Nanobody substitutions against thioredoxin

The target is thioredoxin from Pseudomonadota: MSDLIKTITDASFEQDVINANKPVLVDFWAEWCGPCRALTPILEEVAATHGEQVTFAKINIDEHPQAPAKFGVMSIPTLILFKNGQVEAVKMGLLSKSQLSAFVESHV

The starting nanobody, numbered sequentially rather than by an antibody scheme: EVQLVESGGGLVQPGRSLTLSCAASGFTVRTAIMGWYRQAPGKQRELVAAIDGDYITYADSVKGRFTISRDNAKNSIYLQMNSLRPEDTALYYCAALVRGRSPGYWGQGTQVTVSS

Folding the sequences together gives this model.
Amino acid sequence: MSDLIKTITDASFEQDVINANKPVLVDFWAEWCGPCRALTPILEEVAATHGEQVTFAKINIDEHPQAPAKFGVMSIPTLILFKNGQVEAVKMGLLSKSQLSAFVESHV
Amino acid sequence: EVQLVESGGGLVQPGRSLTLSCAASGFTVRTAIMGWYRQAPGKQRELVAAIDGDYITYADSVKGRFTISRDNAKNSIYLQMNSLRPEDTALYYCAALVRGRSPGYWGQGTQVTVSS
Repeated sequence: MSDLIKTITDASFEQDVINANKPVLVDFWAEWCGPCRALTPILEEVAATHGEQVTFAKINIDEHPQAPAKFGVMSIPTLILFKNGQVEAVKMGLLSKSQLSAFVESHV
Repeated sequence: EVQLVESGGGLVQPGRSLTLSCAASGFTVRTAIMGWYRQAPGKQRELVAAIDGDYITYADSVKGRFTISRDNAKNSIYLQMNSLRPEDTALYYCAALVRGRSPGYWGQGTQVTVSS
């Protein structure tokens, strides 16, 4: 369960996301954010289905302030899909399983 | 109540400078993610600059020309815009993501028009 979502940091972001060899979906979150916590099990469900095509990752914005500043994250949860180190798509707010699956499928 | 009030916009000639201000109330700018965004007619809103703690980010199109700053005593952020170009013409918004609160907050915007 916990191994389906990769925990990334500001220090690891370049290697884990920018230099990744497949698309990376990054969940920007914080512990104080109720909808962020509700999104986690949904991410795990979709990762179980789509994890071969997309790496699912999360980054805590309180512990790692550089990435949210760099990508202009002004609402959480925010999902950013990276392909070849570039921002492919951005989705803000809590998503249902079907919404998240559709988001991933339309960009991979 | 959170409020963000932008000021300092106007009509200026290319090559000139403007300073935008954003006065915040209802939260402390020091501990928030603060940013300037802009939206030109018919275009999507885009990041101009952001500040979070000691970390500052600029859009590539403004690097070397624009400077974001924060004054914690006045609970405000600023955008110094030098060497303005017609392409910088846009409605400029102040934005904040306040720790413990989501979604973020947006000001009403201040217009910057760069025209000869």

All structures and binding effects here are computed, and only experiments could confirm them.

What happens when the starting nanobody, the first baseline, receives p.Asp52Ile in CDR2 with p.Ala95Ile, p.Arg99Leu and p.Gly100Ile in CDR3?

Result: The variant is disfavored by the calculation. It makes both loops more hydrophobic, but neither design has a dependable position on the target, so contacts cannot explain the difference.

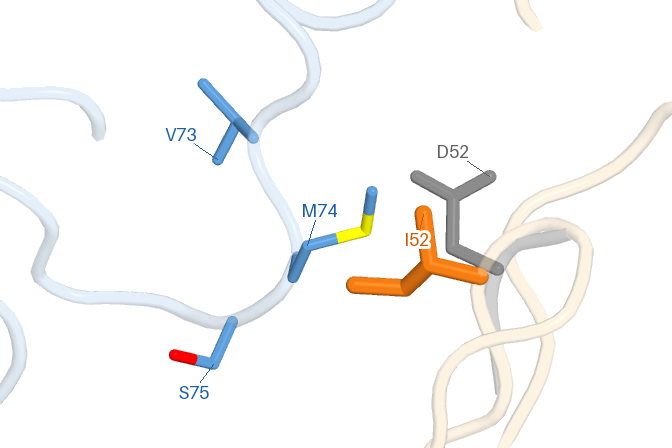
The p.Asp52Ile site near target Val73, Met74 and Ser75, with the old binder overlaid on the new pose (old side chain gray, new orange, target blue). The close-ups each come from a single predicted structure, whose polar contacts are dashed; the text counts only contacts that most of the models share.

How does p.Leu97Glu, which puts a negative charge in CDR3, compare with the start?

Result: It is predicted to impair binding. A carboxylate is harder to bury than leucine, but with both placements uncertain, the cause is unknown.

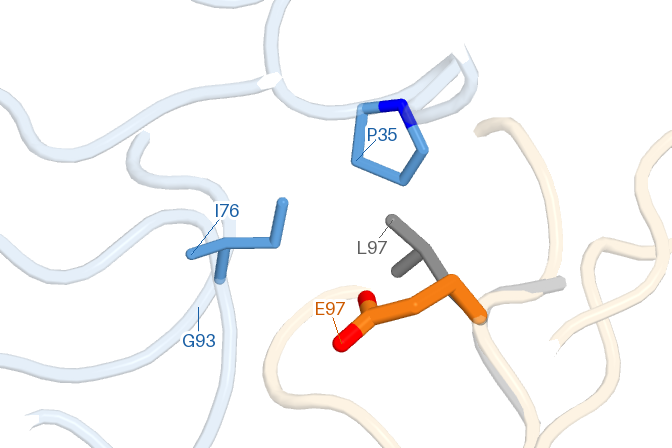
The p.Leu97Glu site near target Pro35, Ile76 and Gly93, with the old binder overlaid on the new pose.

What does p.Thr57Val do in CDR2?

Result: The calculation disfavors it. Valine keeps threonine's branched shape while trading a hydroxyl for a methyl, and the nanobody still finds no clear binding position.

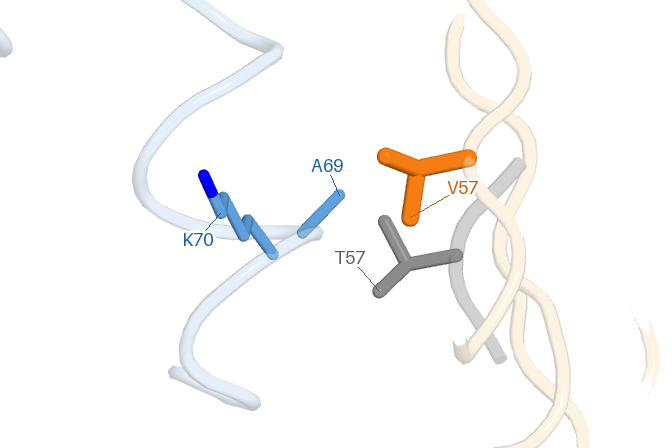
The p.Thr57Val site with target Ala69 and Lys70.

How does CDR3 respond to p.Val98Ile, p.Arg99Glu, p.Ser102Asn and p.Pro103Ala together?

Result: Binding is predicted to be impaired. The set reverses a charge and removes a rigid proline, but there are no trustworthy contacts to interpret.

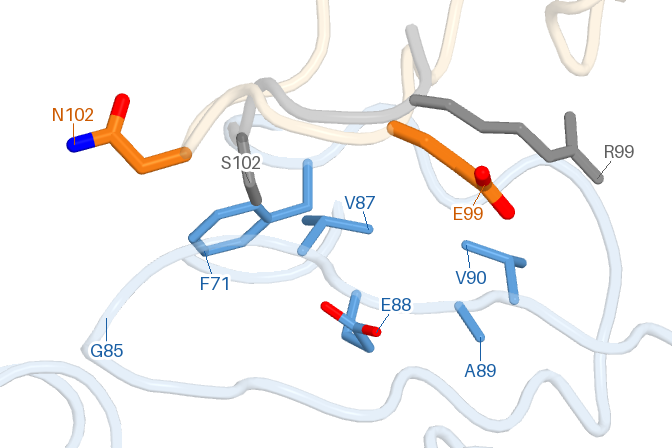
The p.Ser102Asn and p.Arg99Glu sites with target residues including Phe71, Val87 and Glu88, the old binder overlaid on the new pose.

What follows from enlarging a CDR3 side chain with p.Ala95Leu?

Result: This variant is disfavored by the calculation. Its placement is too uncertain to suggest why, and the starting sequence remains the baseline.

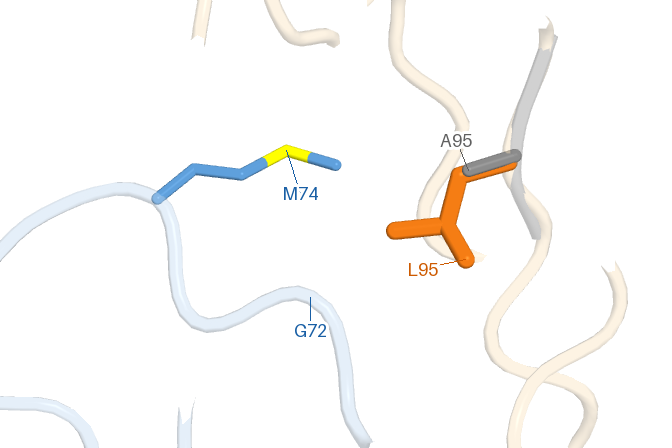
The p.Ala95Leu site near target Gly72 and Met74, with the old binder overlaid on the new pose.

What is the effect of p.Ile33Arg in CDR1?

Result: It is predicted to improve binding and becomes the baseline. The nanobody now has a defined position, in which its Arg33 hydrogen-bonds to the backbone of target Ile61 and rests against target Met74. Arginine offers hydrogen-bond donors at the end of a long chain, which may help it reach that backbone and settle this version of the binder.

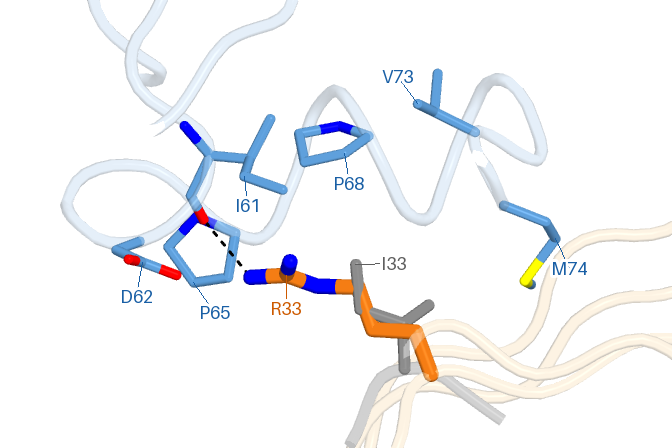
The p.Ile33Arg site with target Ile61, Asp62, Pro65, Pro68, Val73 and Met74.

With Arg33 in the binder, how does p.Arg101His in CDR3 fare?

Result: Predicted binding is essentially unchanged, and the baseline stays. Either side chain only grazes target Trp32, which may be why size and charge matter little here. Binder Leu97 gains contact with Trp32, without evident benefit.

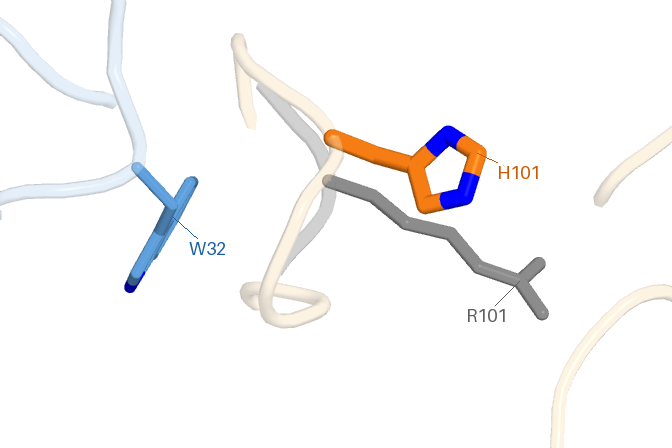
The p.Arg101His site with target Trp32.

What about p.Gly100Met, one position earlier?

Result: The calculation strongly disfavors it. Binder Gly100 only brushes target Trp32, yet with methionine the complex is no longer reliably placed. Glycine may permit a loop shape or close approach that a larger residue prevents; its slight contact alone does not explain the loss.

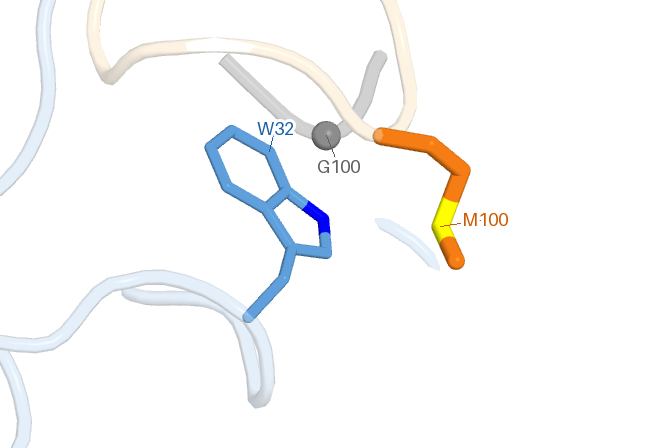
The p.Gly100Met site with target Trp32.

What happens when p.Arg33Gly in CDR1 joins p.Arg99Tyr, p.Gly100Gln and p.Ser102Arg in CDR3?

Result: The set is predicted to impair binding greatly. In the baseline, binder Arg33 and Ser102 hydrogen-bond to the backbones of target Ile61 and Ile76, respectively, while binder Arg99 forms a salt bridge with target Asp62. The variant replaces these polar partners along with the flexible glycine and has no settled position, so no single substitution can be blamed.

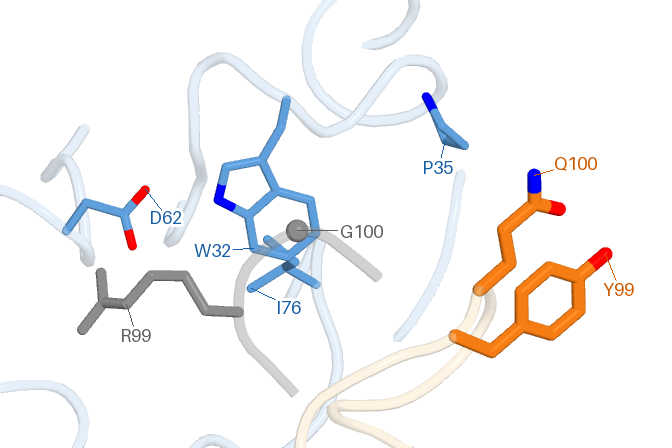
The p.Arg99Tyr and p.Gly100Gln sites near target Trp32, Pro35, Asp62 and Ile76, with the variant overlaid on the earlier pose.

How do p.Gly35Met in CDR1, p.Ala50Val in CDR2, and p.Ser102Phe and p.Pro103Thr in CDR3 act together?

Result: They are heavily disfavored by the calculation, and the placement becomes uncertain. Beforehand, binder Gly35 and Ala50 lightly touch target Met74, and binder Pro103 skims target Ser75 and Ile76. Extra bulk may crowd the small positions, and phenylalanine lacks serine's hydroxyl for bonding to the Ile76 backbone, though these effects are not separated.

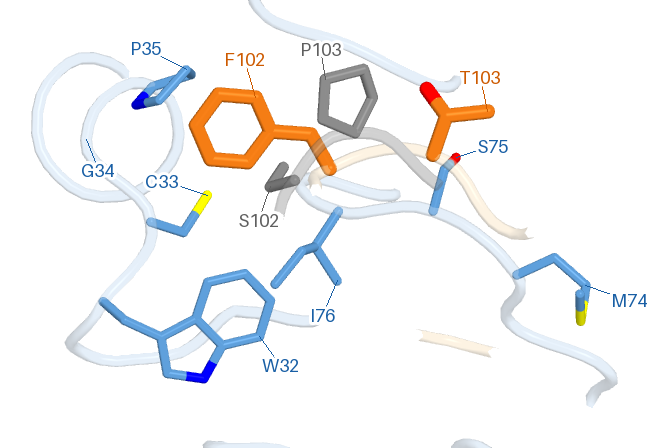
The p.Ser102Phe and p.Pro103Thr sites with target residues including Trp32, Met74, Ser75 and Ile76.

What does p.Arg99Leu do on its own?

Result: A large impairment of binding is predicted. Leucine cannot replace the salt bridge from binder Arg99 to target Asp62, and the nanobody loses its defined position. Because nothing else changes, this suggests that the charge pair is an important anchor.

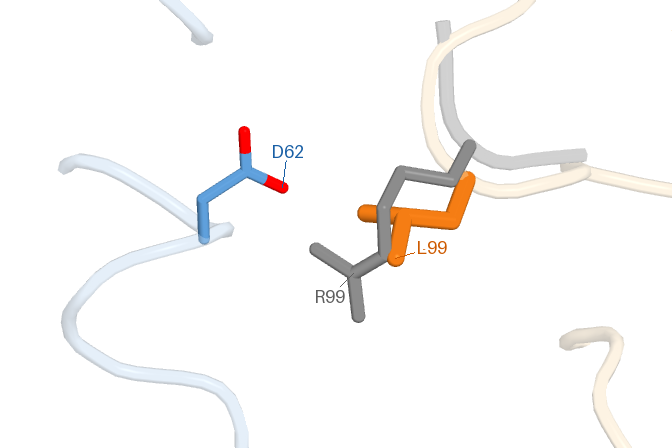
The p.Arg99Leu site with target Asp62.

What comes of combining p.Asp52Val and p.Tyr55Phe in CDR2 with p.Val98Ile and p.Arg101His in CDR3?

Result: The combination is favored by the calculation, and all four substitutions enter the baseline. Binder Asp52 had only glancing contact with target Pro65 and Ala69, whereas valine sits against Pro65. Binder Phe55 keeps tyrosine's contact with target Ala69 and adds Gln66. Shedding a charge and a hydroxyl plausibly suits the nonpolar proline and alanine of this helix. Binder residues 98 and 101 still only graze target Trp32.

Elsewhere, binder Thr57 meets target Ala69, binder Ser102 forms a backbone-to-backbone hydrogen bond with target Ile76, and binder Arg33 leaves target Met74. The gain belongs to the group as a whole.

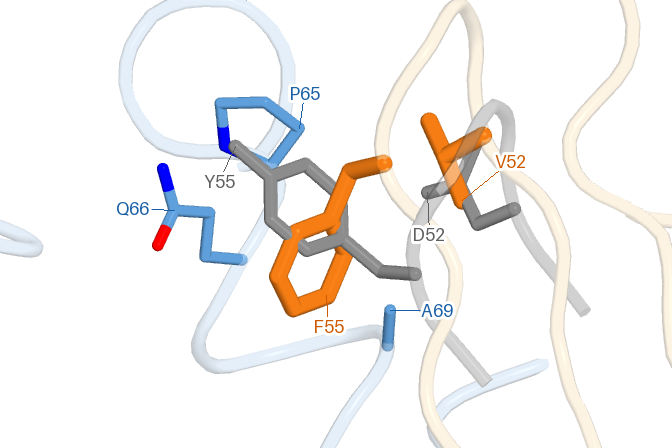
The p.Tyr55Phe and p.Asp52Val sites with target Pro65, Gln66 and Ala69.

How does this baseline respond to p.Arg33Leu in CDR1 with p.Leu97Val, p.Gly100Asp and p.Pro103Ile in CDR3?

Result: The variant is predicted to impair binding severely and cannot be placed with confidence. Binder Arg33 had packed against target Ile61, bonded to its backbone and paired with target Asp62, while binder Leu97 lay against target Met74. Lost polar contacts, a shorter residue 97, or a loop reshaped without its glycine and proline could each contribute.

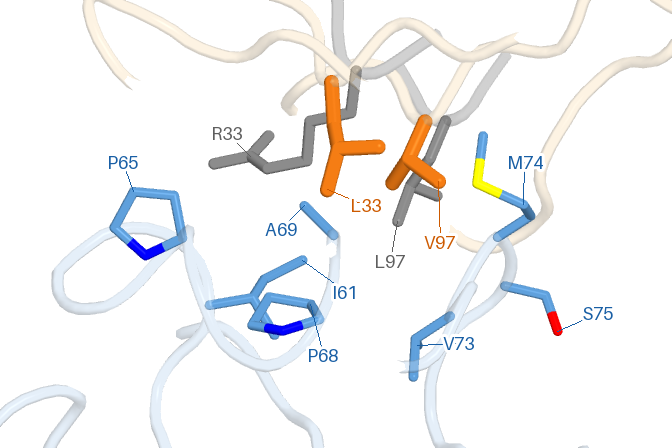
The p.Leu97Val and p.Arg33Leu sites with target residues including Ile61, Pro65, Pro68 and Met74.

What if p.Arg33Glu, p.Phe55Asn, p.Arg99Tyr and p.Ser102Ala alter all three loops?

Result: The calculation strongly disfavors the set, leaving no reliable arrangement. Both binder arginines had formed salt bridges with target Asp62, which glutamate might instead repel. The variant also removes the ring lying on target Gln66 and Ala69. Binder Ser102 bonded to target Ile76 through its backbone, which alanine could in principle still do. The individual costs are unresolved.

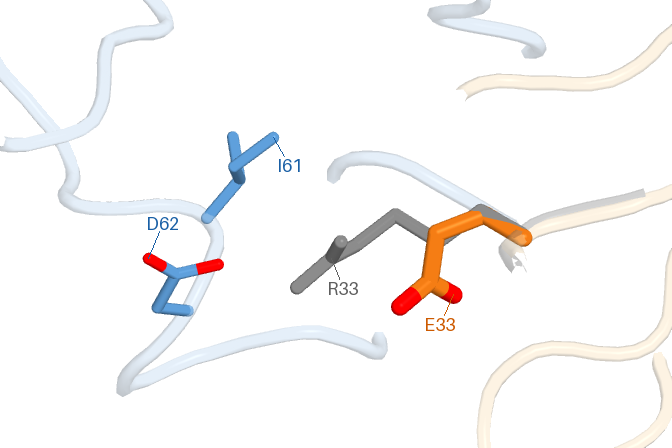
The p.Arg33Glu site near target Ile61 and Asp62, with the variant overlaid on the earlier pose.

What happens when p.Ile98Val restores a starting residue in CDR3?

Result: It is predicted to impair binding, so Ile98 stays. Both residues make only marginal contact with target Trp32, and binder Ala50 even gains contact with target Ala69. The comparison supports isoleucine here, but the contacts do not explain why.

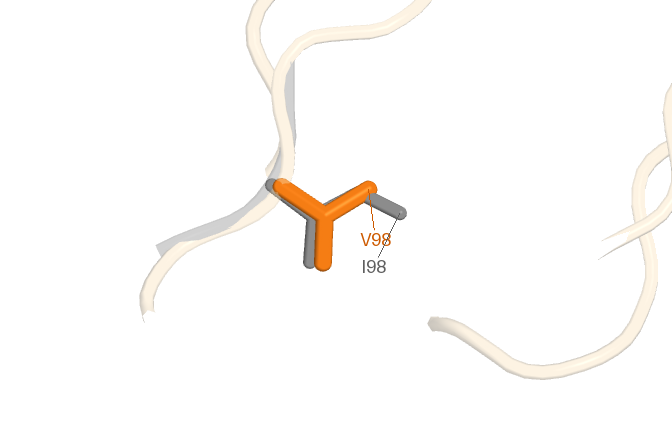
The p.Ile98Val site, with no target residue close enough to draw.

What happens when p.Arg33Ile restores a starting residue in CDR1?

Result: It is strongly favored by the calculation and becomes the baseline. The binder gives up arginine's bonds to target Ile61 and Asp62, and its Ile33 instead nestles against target Pro65, Pro68 and Ala69. Binder Ala50 gains contact with Ala69, and binder Phe55 and Thr57 reach target Lys70. Meanwhile Thr57 leaves Ala69, and framework residues Tyr37 and Leu47 leave target Gly72.

A branched hydrocarbon seems well suited to this nonpolar helix face. Yet arginine was preferred in the starting sequence, so the choice depends on context. The intervening substitutions may position the binder so that isoleucine's packing outweighs arginine's polar bonds.

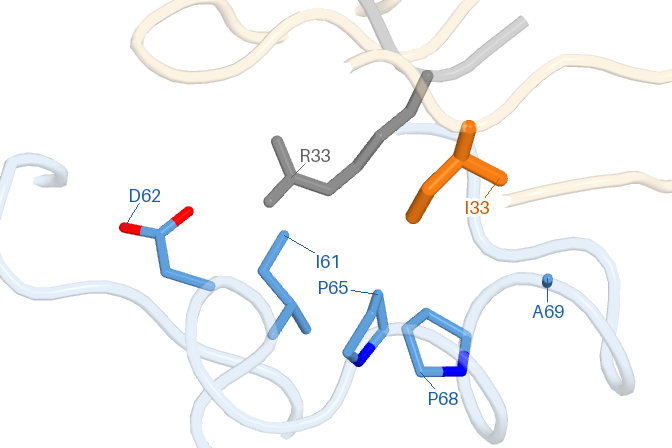
The p.Arg33Ile site with target Ile61, Asp62, Pro65, Pro68 and Ala69.

How does p.Phe55Asn in CDR2 fare alone?

Result: Binding is predicted to be greatly impaired. Binder Phe55 spans target Gln66, Ala69 and Lys70, whereas asparagine retains only Gln66, adding a hydrogen bond to it. That bond apparently cannot replace a broad aromatic surface, even with new contacts from binder Tyr37 to target Gly72 and binder Leu47 to target Lys70.

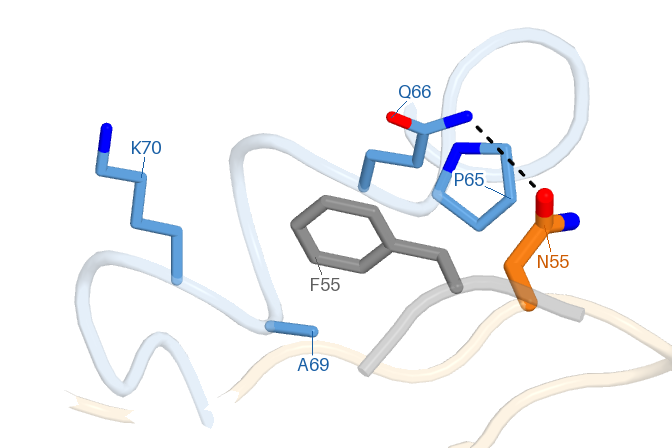
The p.Phe55Asn site with target Pro65, Gln66, Ala69 and Lys70.

What does the neighboring substitution p.Ile56Thr do?

Result: The calculation shows no clear preference, and the baseline is kept. Neither residue touches the target consistently, which probably explains the tolerance. Binder Phe55 loses its contact with target Lys70 at little apparent cost.

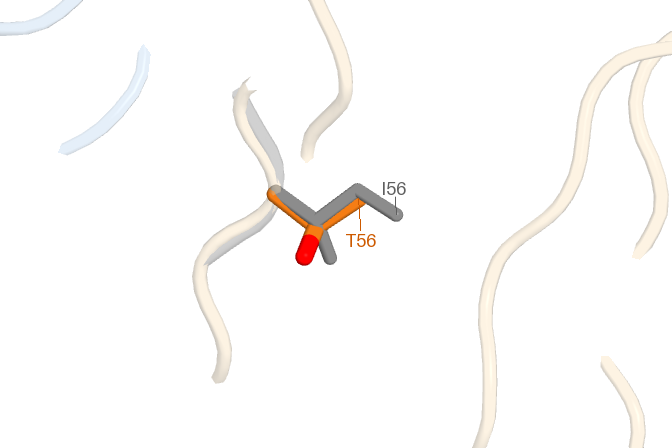
The p.Ile56Thr site, with no target residue close enough to draw.

The best design carries p.Asp52Val, p.Tyr55Phe, p.Val98Ile and p.Arg101His, has a confidently modelled interface, and is predicted to bind far better than the start: EVQLVESGGGLVQPGRSLTLSCAASGFTVRTAIMGWYRQAPGKQRELVAAIVGDFITYADSVKGRFTISRDNAKNSIYLQMNSLRPEDTALYYCAALIRGHSPGYWGQGTQVTVSS

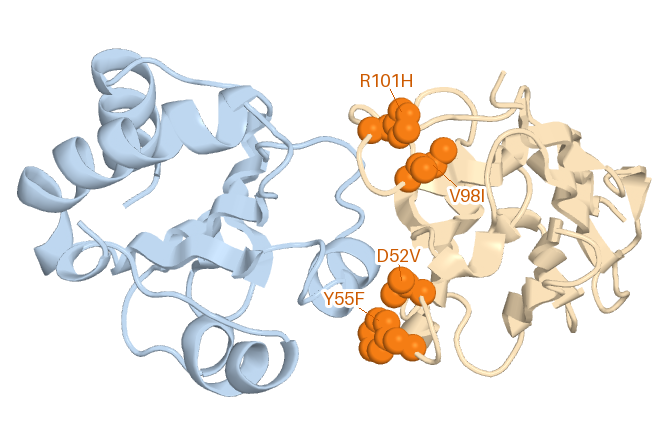
The whole final complex, with the target pale blue, the binder pale orange and side chains that differ from the start as orange spheres.

The predictions favor a binder that covers the target helix from Pro65 to Lys70 with largely nonpolar side chains: branched Ile33 and Val52, small Ala50 and aromatic Phe55, with Thr57 alongside. Binder Tyr37, Ala95, Leu97 and Trp106 form a second hydrophobic cluster around target Met74. Polar anchors complete the interface, with positively charged binder Arg99 pairing with target Asp62, binder Ser102 bonding to the target Ile76 backbone while touching Trp32, and binder Gly104 bonding backbone to backbone with target Met74.

The calculations also favor keeping Ile98 and Gly100 in the binder despite their slight contacts, while positions 56 and 101 appear more tolerant. They argue against swapping the charge at 99 for a hydrocarbon, adding bulk at 100, or trading the ring at 55 for a small polar group.